Side-chain swaps in a minibinder against UPF0102 protein DBX45_01420

The target is UPF0102 protein DBX45_01420 from an Oscillospiraceae bacterium.

Target sequence: MKDKAAEFITPEEQAKHKRAVGADGETAACELLGKKGYEITARNYRAGRGEIDIIARSERHIVFVEVKTRTAGTLIQGAAAVDRGKRRSIIACARQYLDTHQLDLYPRFDVIEVYTQDGSVIEINHIENAFDGRGRPTV

Starting binder sequence: SFAAFEGLSIRLVKQYIKVAQRKLAFFQERLAAGTGPDPEADKRTIKRFKALIRFLKRLLRRKQQ

All structures and binding changes described here come from computational predictions for each variant, not from measurements.

Once F49L is introduced into helix 3 of the binder, the predicted interaction with the target weakens. F49 rests against target G73 and L75, whereas the smaller leucine finds no lasting partner. The ring's reach probably matters here, and the starting sequence remains the working design.

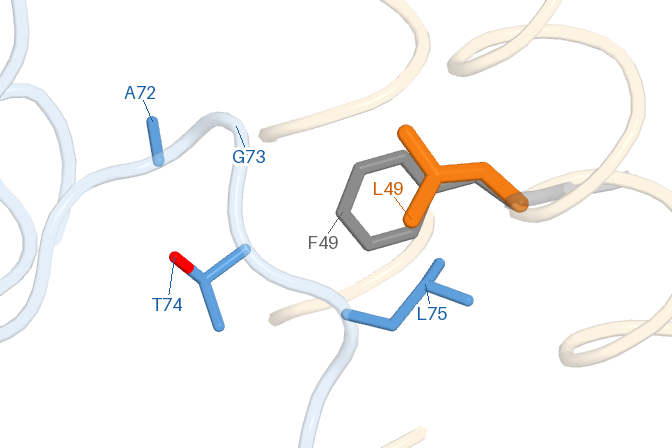
F49L beside target G73 and L75, with the old side chain in gray, the new one in orange and target residues in blue. Dashes in these pictures mark polar contacts in a single prediction; some don't hold up in repeat predictions, and the text doesn't count them.

The Q15E variant is expected to bind far more weakly than the working design. Q15, in helix 2, hydrogen-bonds to target N125 and the backbone of H126; with glutamate, the binder cannot be placed reliably. Glutamate has a similar shape but is charged and lacks the amide's hydrogen-bond donor, which may explain the loss. Q15 stays.

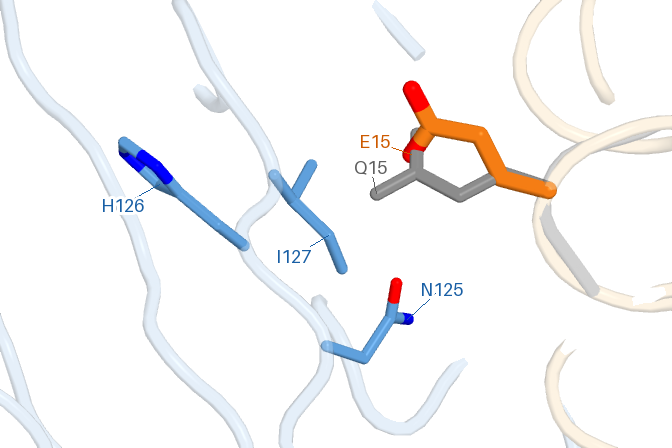
Q15E laid onto the earlier design's pose, near target N125, H126 and I127.

With F5Y/E29D in place, the binder is predicted to outbind the working design. In helix 1, F5 lies against target Q77. Tyrosine preserves that contact, also meets target I76 and hydrogen-bonds to its backbone. Binder position 29, in helix 2, has no stable contact before or after. The added hydroxyl is therefore the likelier source of the gain, although neither swap is tested alone. Both enter the working design.

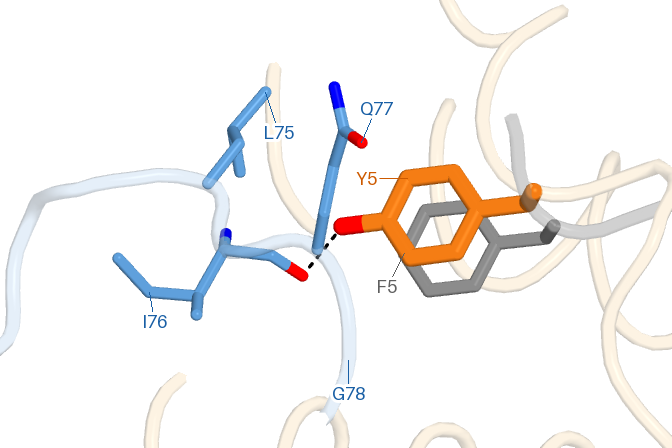
F5Y with target L75, I76, Q77 and G78.

With R30N, the modelled binder grips the target about as well as before. Asparagine gives up the salt bridge between R30, in helix 2, and target D118, suggesting that this charge pair contributes little. The swap is not kept.

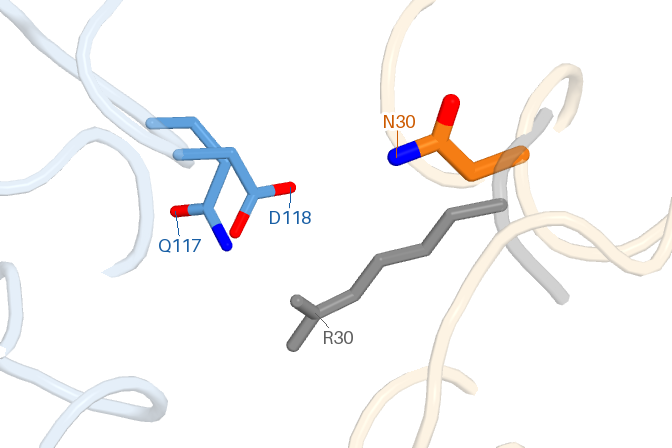
R30N beside target Q117 and D118.

Once Y5Q is introduced, the computed interaction weakens. Glutamine still touches target Q77 but loses both the packing against I76 and the hydrogen bond to its backbone. A flexible polar side chain seems a poor substitute for a hydroxyl held on a rigid ring, and the working design keeps Y5.

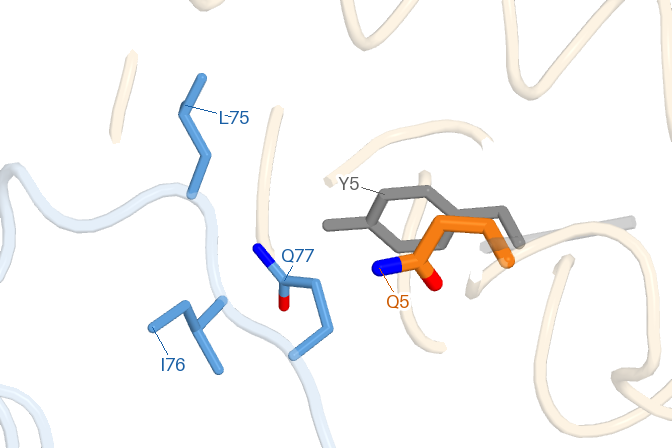
Y5Q with target L75, I76 and Q77.

The Y5D/D42L variant is predicted to show much weaker binding than the working design. The short, charged aspartate loses the tyrosine's hold on target I76 and Q77, while binder position 42, in helix 3, makes no lasting contact as either residue. Given the result for Y5Q, losing the tyrosine is the more plausible cause, though D42L may contribute. Neither swap is retained.

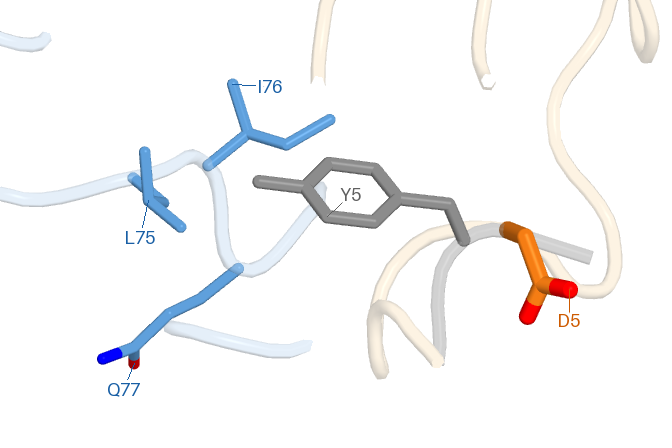
Y5D near target L75, I76 and Q77.

With S9M in place, the binder is expected to fall far short of the working design. S9 sits in the loop before helix 2 and touches target V139, and the methionine variant has no dependable binding arrangement. A long side chain might disturb the loop, but the contacts do not explain so large a loss. S9 stays.

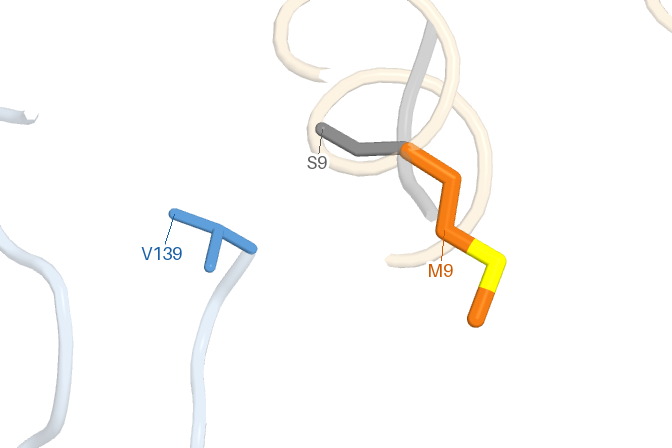
S9M superimposed on the earlier design's pose, beside target V139.

With Y16L, the binder's predicted grip on the target is far worse. From helix 2, Y16 lies against target Q77 and E113 and hydrogen-bonds to E113 and the backbone of G78. Leucine offers neither the broad ring nor the hydroxyl, and the variant's position on the target becomes uncertain. The tyrosine probably serves as an anchor, and it is retained.

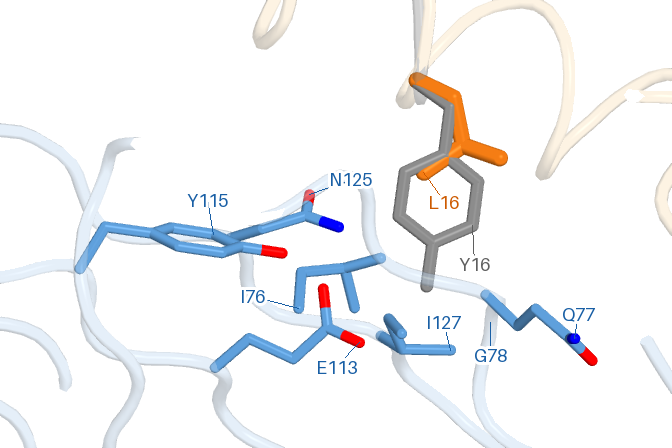
Y16L laid onto the earlier design's pose, among target residues including Q77, G78 and E113.

Once R22H/K23E is introduced into helix 2, the modelled interaction weakens sharply. Binder R22 forms a salt bridge with target E123, while binder K23 touches target A72 and Y115 and hydrogen-bonds to the backbones of A72 and T74. No reliable complex emerges for the variant. Removing positive charges and adding a negative one near E123 is plausibly unfavorable, but the effects of the swaps cannot be separated. Both are discarded.

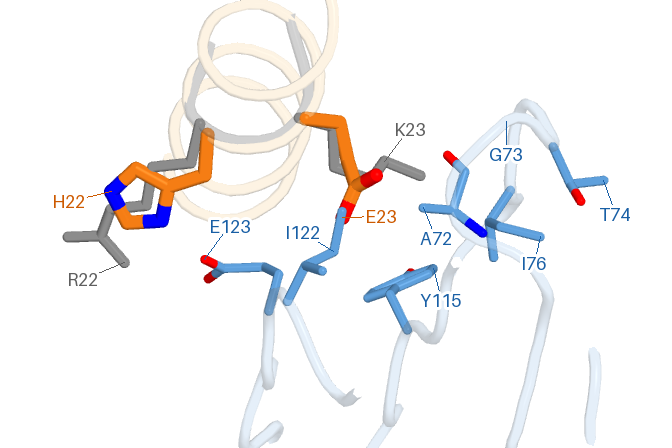
R22H/K23E overlaid on the earlier design's pose, with target A72, T74, Y115 and E123.

The F49Y variant is expected to bind more weakly than the working design. Tyrosine keeps the contact with target L75 and adds a hydrogen bond to the backbone of A72, but loses G73. Binder K23 meanwhile loses its own bond and packing with A72, so the hydroxyl may simply displace an existing partner. As with F49L, phenylalanine appears the better fit, and it stays.

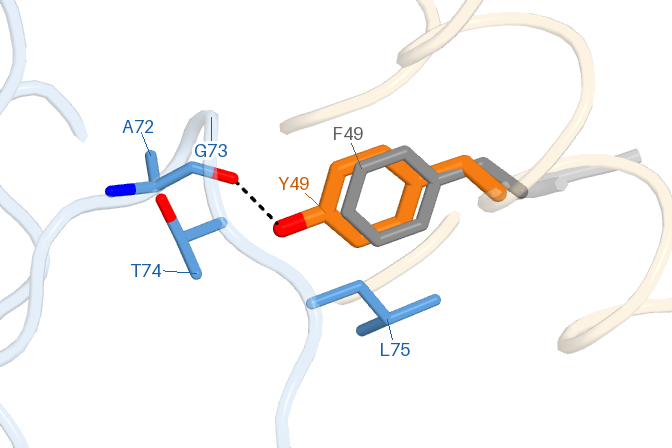
F49Y beside target A72, G73, T74 and L75.

With R22Y/R30F in place, the binder is predicted to underperform the working design by a wide margin. Aromatic rings replace the helix 2 arginines that pair with target E123 and D118, and the binder can no longer be positioned with confidence. Because R30N is tolerated, suspicion falls on the loss of R22, although a bulky hydrophobic residue at position 30 could do its own harm. The pair is dropped.

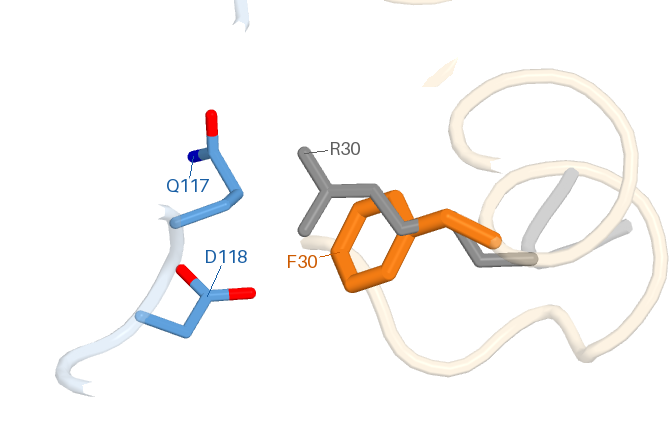
R30F laid onto the earlier design's pose, near target Q117 and D118.

With Y5D/V19M, the computed grip on the target is much poorer. Binder Y5 engages target I76 and Q77, and binder V19, in helix 2, nestles against target Y115 and N125; the variant yields no trustworthy placement. Since the other variants lacking Y5 also lose ground, this result says little about methionine at position 19. Neither swap is carried forward.

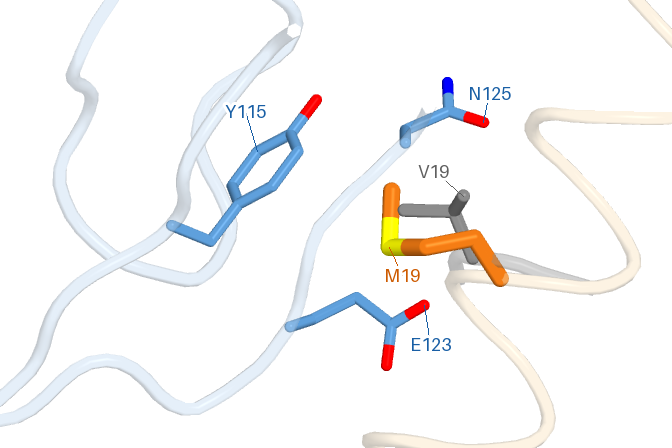
V19M with target Y115, E123 and N125.

Once K23I is introduced, the predicted interaction strengthens. Isoleucine gives up the lysine's hydrogen bonds to the backbones of target A72 and T74, but keeps contact with A72 and Y115 and extends it to I122 and E123. A branched hydrophobic side chain probably suits this partly nonpolar patch, covering it without the cost of burying a charge. Other contacts also shift: binder Y5 moves from target Q77 to G78, binder Y16 gains target L75, and binder R48 moves from target L75 to I76. K23I joins the working design.

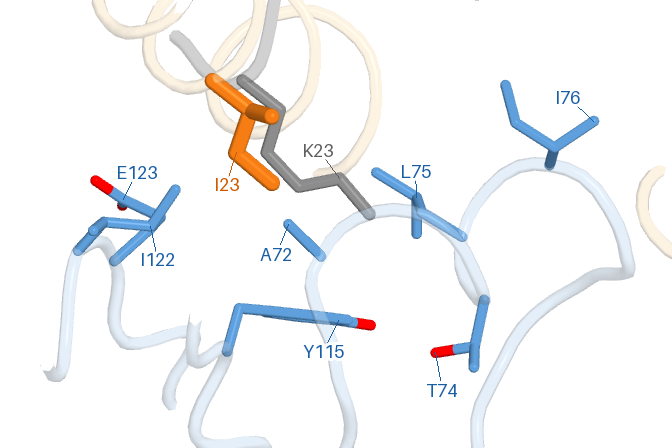
K23I among target residues including A72, Y115, I122 and E123.

The L8V variant is expected to bind on par with the working design. Leucine and valine at this loop position both only graze target V139, so shortening the side chain seems to leave little to gain or lose. L8 is retained.

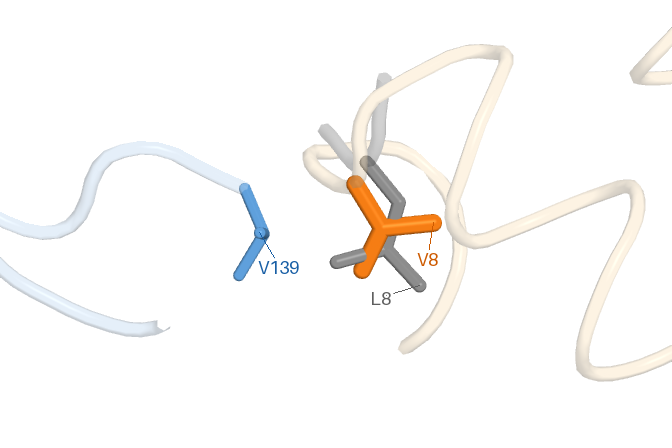
L8V beside target V139.

With S9H/A20F in place, the binder is predicted to match the working design. In the loop, histidine turns a glancing contact with target V139 into a firmer one, so the S9M result is unlikely to reflect size alone. In helix 2, A20 only brushes target L75, whereas phenylalanine lies against both L75 and Y115. These gains may be offset elsewhere: binder Y5 loses its current hydrogen bond to the target L75 backbone, and binder Y16 and I23 lose contact with target L75 and A72, respectively. The pair is not adopted.

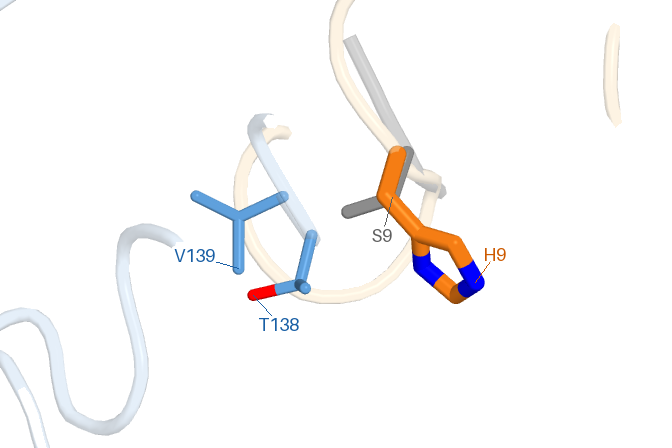
S9H near target T138 and V139.

With V19T, the modelled binder holds the target about equally well. Threonine resembles valine in size and branching, and it keeps the contact with target Y115 while losing that with N125. The position appears to accept some polarity when shape is preserved, but the working design keeps V19.

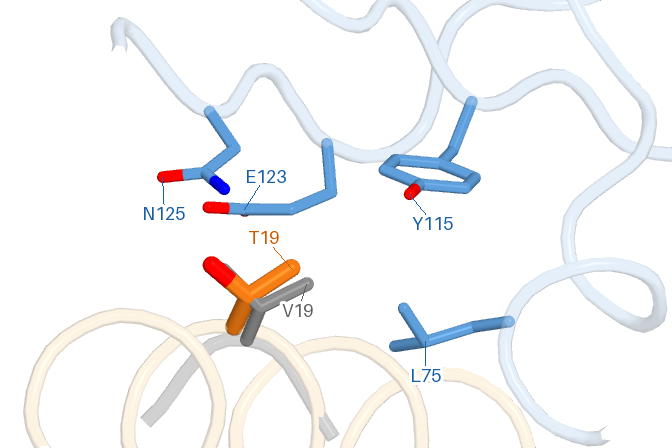
V19T with target L75, Y115, E123 and N125.

Once P37N is introduced, the predicted interaction persists essentially unaltered. P37, in the loop between helices 2 and 3, only skims target D118, and asparagine makes no lasting contact, consistent with a position at the fringe of the interface. The swap is not kept.

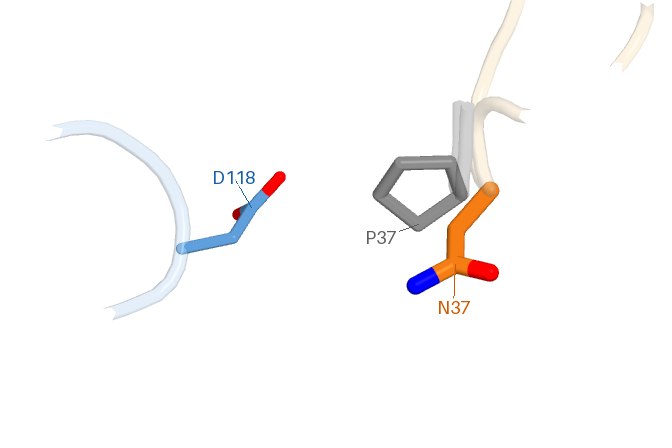
P37N beside target D118.

The best design overall carries F5Y/K23I/E29D. It is predicted to bind far better than the starting design, and its interface is modelled with confidence.

Final binder sequence: SFAAYEGLSIRLVKQYIKVAQRILAFFQDRLAAGTGPDPEADKRTIKRFKALIRFLKRLLRRKQQ

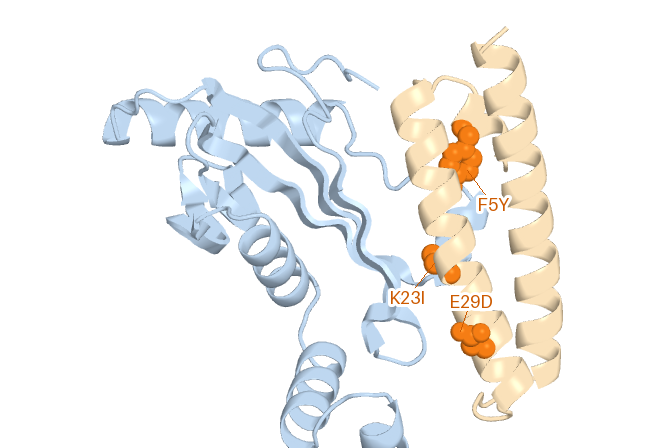
The whole final complex, with the target in pale blue, the binder in pale orange and the side chains that differ from the start as orange spheres.

Against this target, the predictions favor a binder whose helix 2 carries most of the interface. They prefer an amide at Q15, hydrogen-bonded to target N125 and the H126 backbone, and a tyrosine at position 16, bonded to target E113 and resting against L75 and A79. A small branched residue, valine or threonine, suits position 19 beside target Y115, and hydrophobic isoleucine is preferred to lysine at position 23, against target A72, Y115 and I122. Binder R22, paired with target E123, seems worth keeping, although it is only ever changed alongside another residue. Binder R11, L12, F26 and F27 extend this face, but their importance is untested.

The flanking helices hold the target's stretch from L75 to G78. Here the predictions favor tyrosine at binder position 5, where it can hydrogen-bond to the target backbone, and phenylalanine at position 49, where both leucine and tyrosine fare worse. Binder positions 8, 30 and 37 each tolerate a swap without benefit. The predictions disfavor removing the rings at positions 5, 16 and 49, placing glutamate at 15 or methionine at 9 and, on the less direct evidence of paired swaps, putting acidic residues at 5 or 23. They also caution against judging a swap by its new contacts alone, since these can come at the expense of contacts the binder already makes.